Nanobody design against an Advenella HMA domain

A lysine on a β-strand of the target, a heavy metal associated (HMA) domain-containing protein from Advenella, is the landmark of this site. It offers a binder a positive charge, a long aliphatic stem and a stretch of backbone for hydrogen bonding. All structures and outcomes here are computed, and none rests on a binding measurement.

Target sequence: MSTNVIKARVEGMTCDKCVAHVTHALESVPGVVSAQVSLAGASADIVASDSVTAQQLADTVKSAGYVLTV

Starting nanobody (VHH): QVQLVESGGGLVQAGGSLRLACIASGRTSSIDFMAWFRQAPGKEREFVAAINWIGGNAYYGESVKGRFTISRDNAKNTVYLQMNRLKPEDTAVYFCAALVGGFGLITSSSDLDFWGQGTQVTVSS

Modelled complex:
Amino acid sequence: MSTNVIKARVEGMTCDKCVAHVTHALESVPGVVSAQVSLAGASADIVASDSVTAQQLADTVKSAGYVLTV
Amino acid sequence: QVQLVESGGGLVQAGGSLRLACIASGRTSSIDFMAWFRQAPGKEREFVAAINWIGGNAYYGESVKGRFTISRDNAKNTVYLQMNRLKPEDTAVYFCAALVGGFGLITSSSDLDFWGQGTQVTVSS
């Protein structure tokens, strides 16, 4: 089982509370090791097992009220 | 638009250390990530380490974690790979790579935009 590092776009964040919400959502996905979310960069660096799909990440972020794409 | 040149490779005994450098030139202001990959004979390129160019967060492959350290000097447009406690299985050509202006899977060689020519590291037993 390998880990991946993903740089993803995150839209809809406007403040530090938004960053925290996205971070917690991403880290809740089974197989995600860490997420470093950048408000200024509208992005996230995500470390996850190779079983975690881009769709899983996008879905959890959508449920939190934001948009993630890779 | 970005040129990458590696240096620092060579022959070293097991347990030894080497420090690789990769100097970026050209349109370097758009670099998002710098990474090291390696390729042993008959194998595919393997992710070694990456660094977020602006934020400085570093990421490592499992086989090198705890032994290798990636760092950057933005003033010199240079990324380094400090390789400690080298093992014969670390023998490979080491390539520097960059992600420029985009998003993607940093640990997949197919997603990186620019590559250096590589530098040989040989670890003797």

Numbering is sequential along each chain and follows no antibody scheme. The lysine is target Lys7. In the starting model, the binder's CDR3 runs along the target from Asn4 to Arg9, pairing backbone to backbone with Val5 and Lys7. CDR1 meets Lys7 and target Asp45, while CDR2 reaches Val5, Asp45 and Val47. Every mutation is in the binder, and each round is built on and compared with the incumbent, the best design up to that point.

1. A quick pass on F33Y with I106P suggests a large loss of predicted binding. In the incumbent, Phe33 of CDR1 rests against target Lys7 and Asp45, and Ile106 of CDR3 both touches target Val5 and hydrogen-bonds to its backbone. The variant has no reliable pose. Proline lacks an amide hydrogen and could disrupt strand pairing, but the added hydroxyl at 33 may also contribute. Both mutations are dropped.

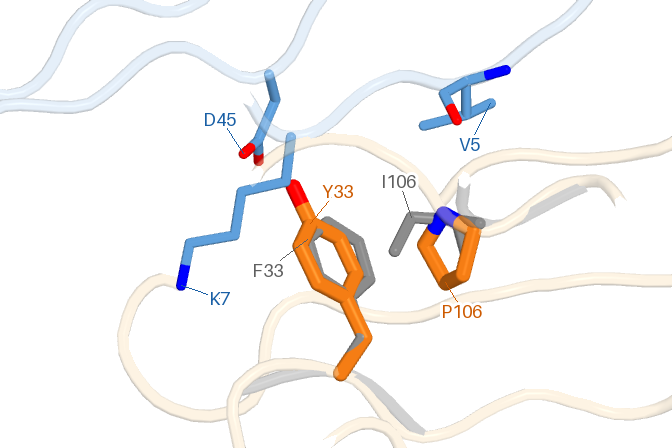
F33Y and I106P laid onto the earlier pose near Val5, Lys7 and Asp45, with old side chains gray, new ones orange and target residues blue. Throughout, dashed lines are the polar contacts of just the one model drawn; the description keeps to bonds found in a majority of the models.

2. Predicted affinity following D32E and L105W turns out higher. Glu32 in CDR1 keeps the salt bridge to target Lys7, though it gives up the packing that aspartate had there. Trp105 in CDR3 covers target Asn4 and Ile6, as leucine did. The larger ring may bury more surface, but neither mutation can take the credit alone. Both carry forward into the new incumbent.

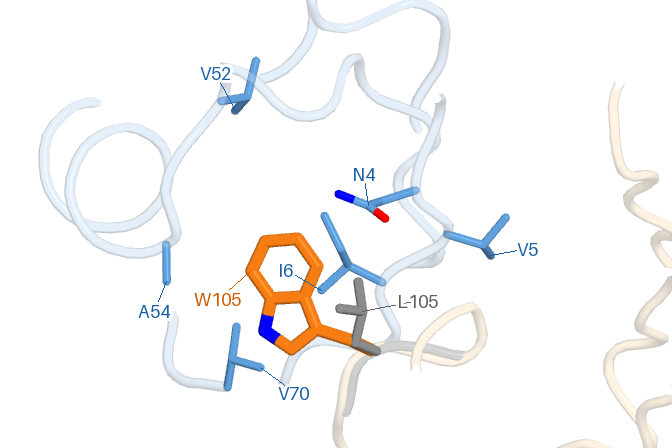
L105W with target Asn4, Ile6, Ala54 and Val70.

3. The T107S variant shows essentially unchanged binding in the model. Like threonine, Ser107 in CDR3 hydrogen-bonds to target Asn4 and the Val5 backbone and lies against both residues. It adds a main-chain hydrogen bond with Val5, and the binder's framework Phe47 now touches Val5 too, without net benefit. The shared hydroxyl seems to matter more than threonine's methyl group. Thr107 stays.

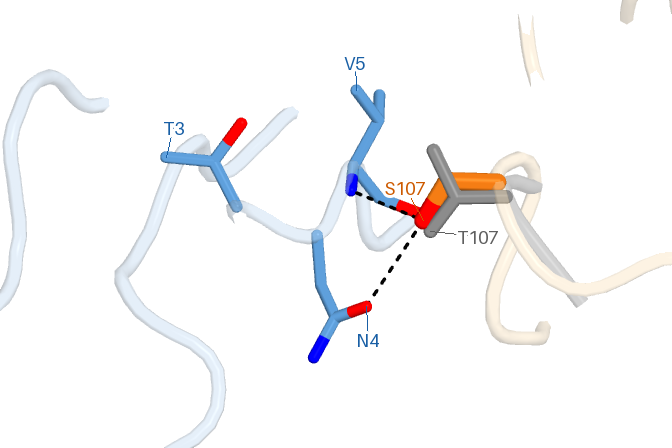
T107S beside target Thr3, Asn4 and Val5.

4. All told, the I106N variant is predicted to bind far more weakly. Ile106 provides a backbone hydrogen bond and side-chain packing at target Val5, and with asparagine the complex cannot be placed with confidence. Asparagine could in principle make the same backbone bond, so the loss of a hydrophobic, strand-favoring side chain is the likelier cause. Ile106 is retained.

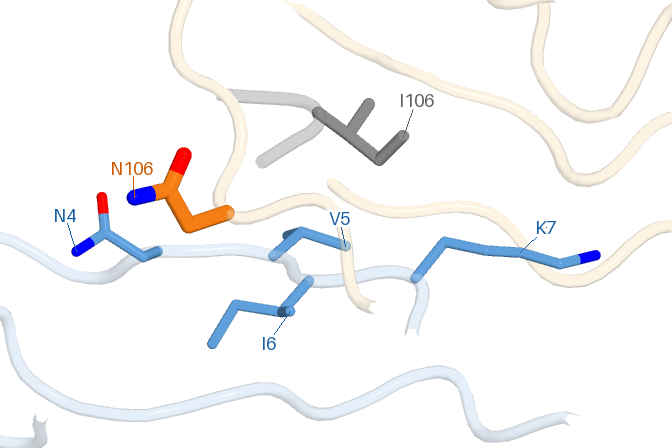
I106N overlaid on the earlier pose, along target Asn4 to Lys7.

5. With E32N and W105I, modelled binding deteriorates versus the incumbent. Neutral Asn32 forfeits the salt bridge to target Lys7 and finds no lasting partner. Ile105 still meets target Asn4 but no longer reaches Ile6, which tryptophan covered. Either the lost charge or the smaller side chain could account for the decline, and neither mutation is kept.

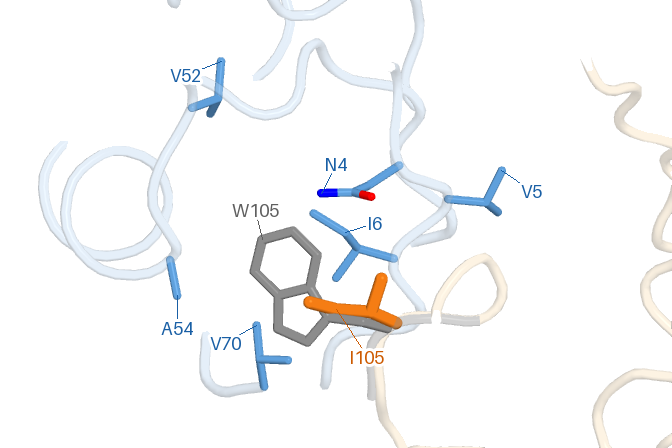
W105I with target Asn4, Ile6, Ala54 and Val70.

6. A quick pass on L99I points to much weaker predicted binding. Leu99 in CDR3 leans on target Lys7 in the incumbent, whereas its isomer yields no dependable pose. The two are similarly hydrophobic, so shape is the probable issue: branching next to the backbone may crowd neighbors or shift the base of the loop. Leucine remains.

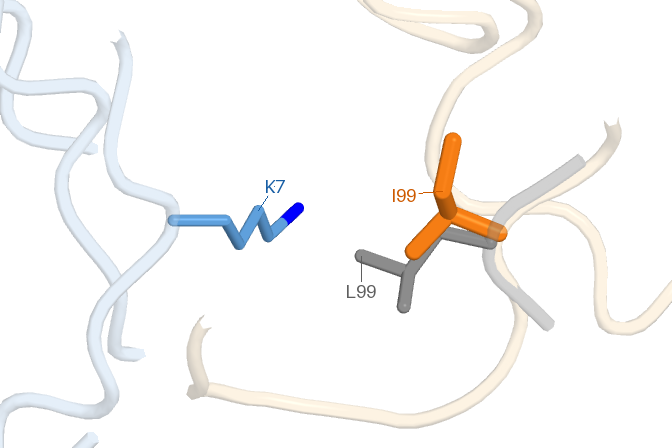
L99I superimposed on the earlier pose beside target Lys7.

7. Computed affinity following F103Y comes out higher. Tyr103 in CDR3 preserves phenylalanine's contacts with target Lys7, Ala8 and Arg9 and extends to Val70, the target's C-terminal residue. The hydroxyl lengthens the side chain while leaving the ring intact, although no new hydrogen bond appears. The Val70 contact is absent from later models, so it is a tentative explanation. Tyr103 joins the incumbent.

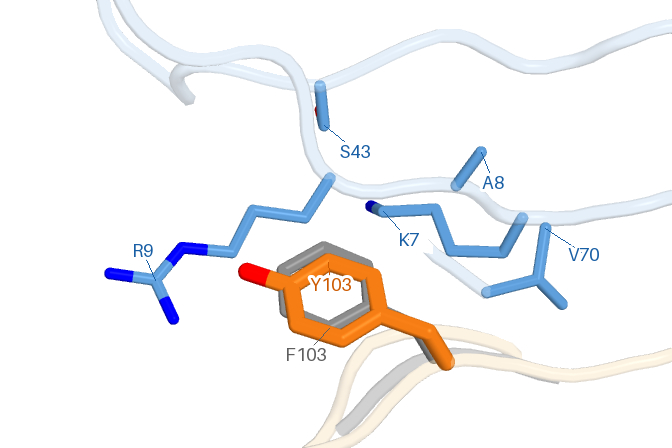
F103Y among target Lys7, Ala8, Arg9 and Val70.

8. The G104E variant shows far poorer predicted binding. Gly104 in CDR3 makes a backbone hydrogen bond with target Lys7, and glutamate leaves the binder without a trustworthy pose. An acid near a lysine looks attractive on paper, but this position may lack room for a side chain or need a backbone conformation that suits glycine. The mutation is discarded.

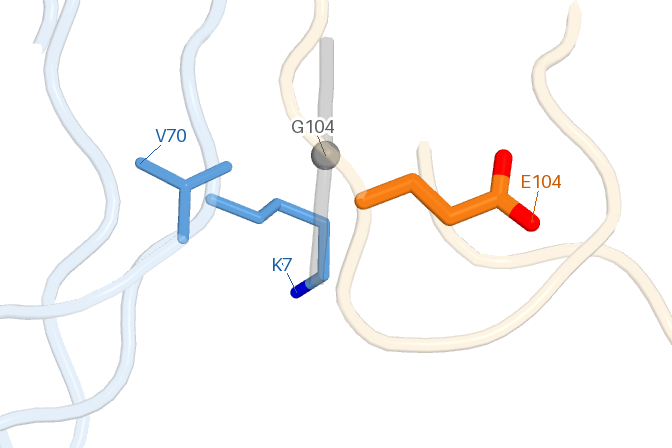
G104E near target Lys7 and Val70.

9. All told, the W105Y variant is expected to bind more strongly. In the current incumbent, Trp105 touches target Ala54 and Val70 as well as Asn4 and Ile6. Tyrosine lets go of Ala54 and holds the other three. The contacts alone do not explain the gain, though a smaller ring may sit more comfortably on this partly polar patch. Tyr105 carries forward.

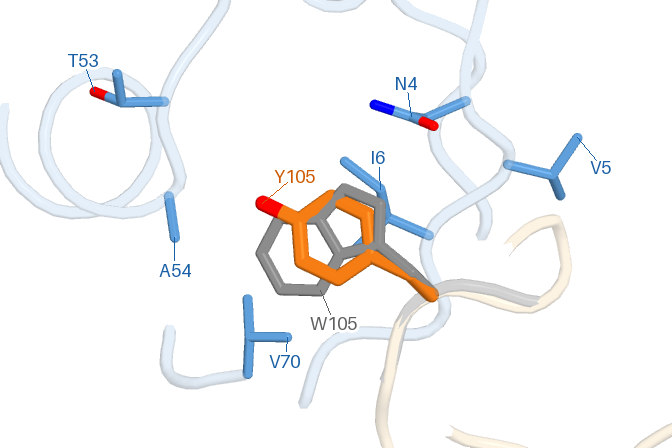
W105Y with target Asn4, Ile6, Ala54 and Val70.

10. With Y105S, predicted binding falls sharply versus the incumbent. Where tyrosine lies against target Asn4, Ile6 and Val70, serine only grazes Asn4, Val5 and Ile6. Both residues carry a hydroxyl, so the ring and the surface it covers appear to be what counts. Tyr105 stays.

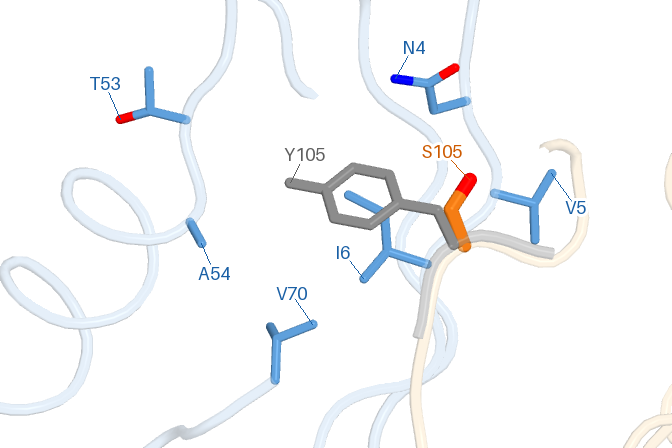
Y105S beside target Asn4, Val5, Ile6 and Val70.

11. A quick pass on Y59P with Y103K indicates a severe drop in modelled binding. Tyr59 in CDR2 spans target Val5, Asp45 and Val47 and hydrogen-bonds to Asp45, while Tyr103 covers target Lys7 through Arg9. No credible pose emerges without them. Proline removes a ring and a hydrogen-bond donor, and lysine brings positive charge toward two basic residues. Either could be responsible, and both tyrosines are retained.

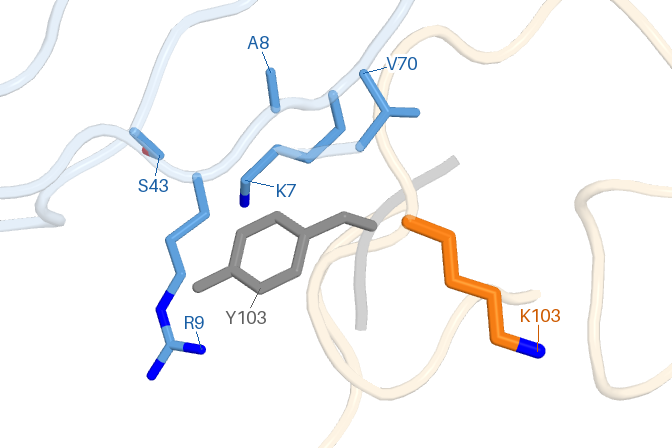
Y103K laid onto the earlier pose near target Lys7, Ala8 and Arg9.

12. Predicted affinity following G104R turns out much lower. Arg104 keeps glycine's backbone hydrogen bond with target Lys7, but the binder's Tyr105 loses contact with target Val70, suggesting a displaced loop. Since glutamate also fares badly here, charge repulsion is unlikely to be the whole explanation. Gly104 remains.

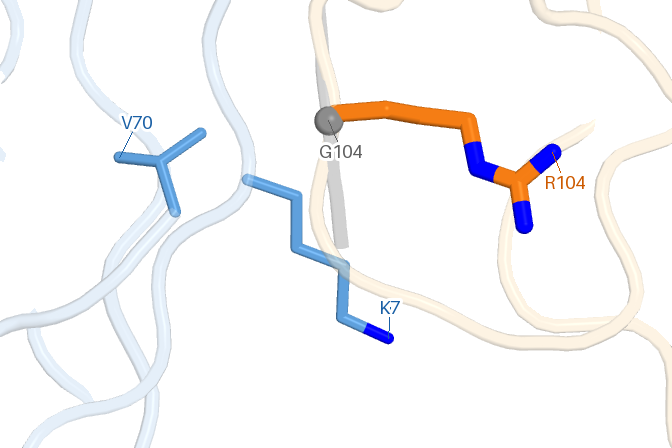
G104R near target Lys7 and Val70.

13. The G104T variant shows much poorer binding in the model. The backbone bond to target Lys7 survives, and the binder's Ile106 even gains a contact with that lysine, so the contacts do not account for the loss. Acidic, basic and small neutral replacements all do badly, which suggests a need for glycine's size or conformational freedom. The incumbent stands.

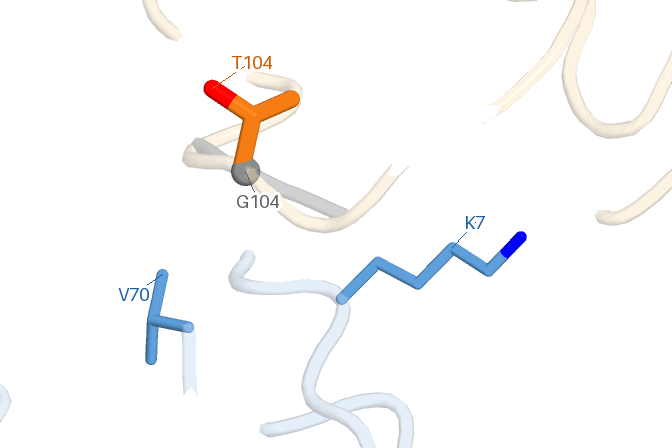
G104T with target Lys7 and Val70.

14. All told, the variant with Y59N and T107V is predicted to bind far more weakly. Its pose is too uncertain to read contacts from. Asparagine is probably too short to replace Tyr59 across target Val5, Asp45 and Val47. Valine mimics the shape of Thr107 but lacks a hydroxyl for hydrogen bonding near target Asn4 and Val5. The two effects cannot be separated, and both mutations are dropped.

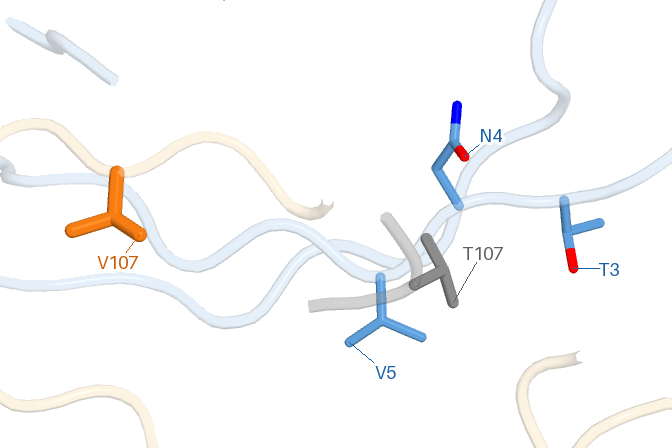
T107V overlaid on the earlier pose beside target Thr3, Asn4 and Val5.

15. With N52S and T107Y, computed binding deteriorates greatly versus the incumbent. Asn52 in CDR2 hydrogen-bonds to target Asp45, and Thr107 sits against target Asn4 and Val5; the variant settles into no convincing pose. Serine may fall short of Asp45, and tyrosine holds its hydroxyl much farther out than threonine does. Neither can be singled out, and neither is kept.

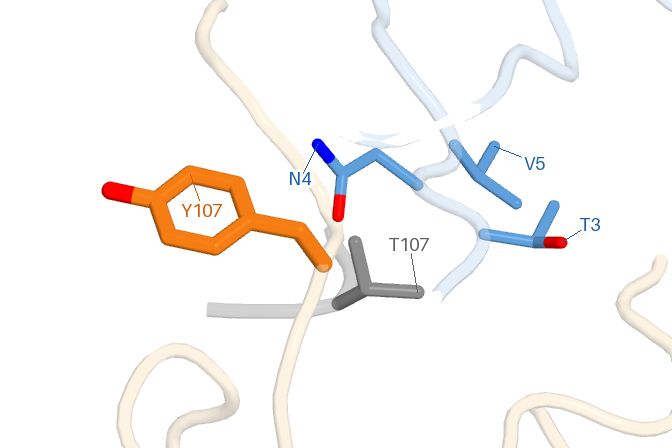
T107Y near target Thr3, Asn4 and Val5.

16. A quick pass on T107W suggests that it badly hurts predicted binding. Threonine's hydrogen bonds and packing at target Asn4 and Val5 give way to an uncertain pose. This time position 107 changes alone. Set beside the tolerated serine, the result implies a preference for a small hydroxyl-bearing residue, consistent with the rounds involving valine and tyrosine. Thr107 stays.

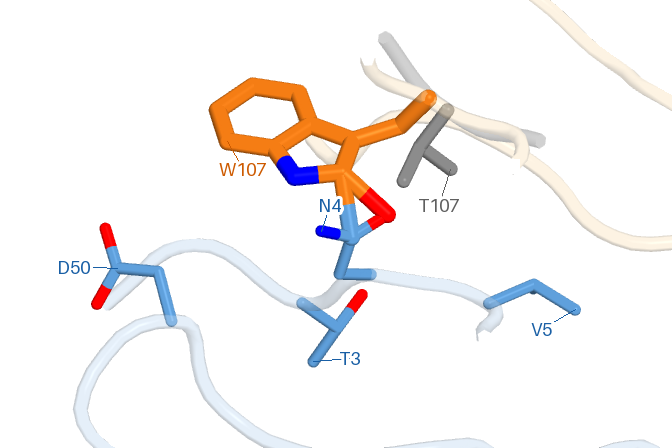
T107W with target Thr3, Asn4, Val5 and Asp50.

17. Modelled affinity following L99E comes out far lower. Leucine's contact with target Lys7 disappears, and Glu99 forms neither a salt bridge nor any other persistent contact. The binder's Tyr105 also slips off target Val70. Together with the isoleucine result, this suggests that leucine's particular nonpolar shape supports both the lysine contact and the loop. Leu99 is retained.

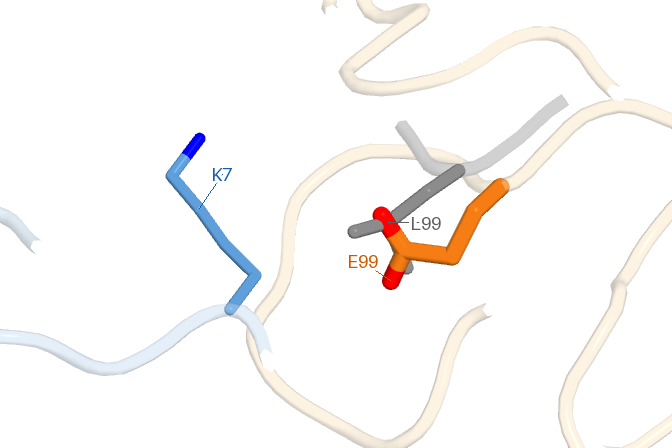
L99E beside target Lys7.

The best design overall is the incumbent from round 9, which differs from the start by D32E, F103Y and L105Y. It has a confidently modelled interface and is predicted to bind far better than the starting nanobody.

Final sequence: QVQLVESGGGLVQAGGSLRLACIASGRTSSIEFMAWFRQAPGKEREFVAAINWIGGNAYYGESVKGRFTISRDNAKNTVYLQMNRLKPEDTAVYFCAALVGGYGYITSSSDLDFWGQGTQVTVSS

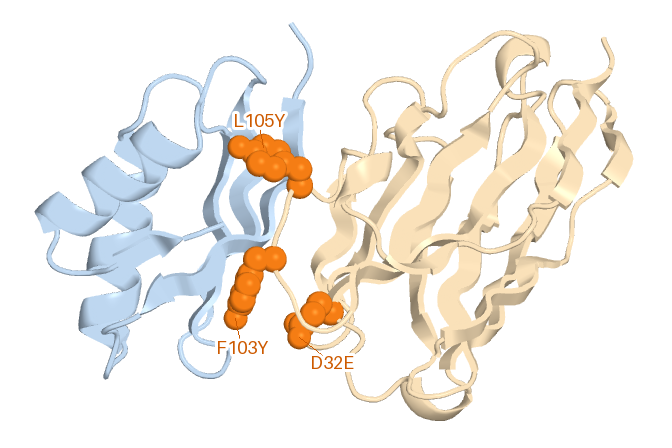
The whole final complex, with the target pale blue, the binder pale orange and the side chains that differ from the start as orange spheres.

For this target, the predictions favor a CDR3 that pairs with the strand at Val5 and Lys7, using hydrophobic Ile106 and a glycine at 104. They favor aromatic rings on either side of that glycine, with tyrosine the best tried at both: Tyr103 over target Lys7 to Arg9, and Tyr105 over target Asn4, Ile6 and Val70. Position 107 suits threonine or serine, hydrogen-bonded to target Asn4 and the Val5 backbone.

Around target Lys7, the preferred arrangement is nonpolar contact from Leu99 and Phe33, with the salt bridge supplied by an acid at 32. Target Asp45 takes hydrogen bonds from Asn52 and Tyr59. Positions 32, 33, 52 and 59 change only in paired mutations, so their individual requirements are less certain.

The predictions argue against replacing Gly104, putting isoleucine or glutamate at 99, breaking up the hydrophobic strand contact at 106, shrinking 105 to serine or adding bulk at 107. Acids placed near Lys7 at 99 or 104 do badly despite their complementary charge, so fit along the strand appears to come first.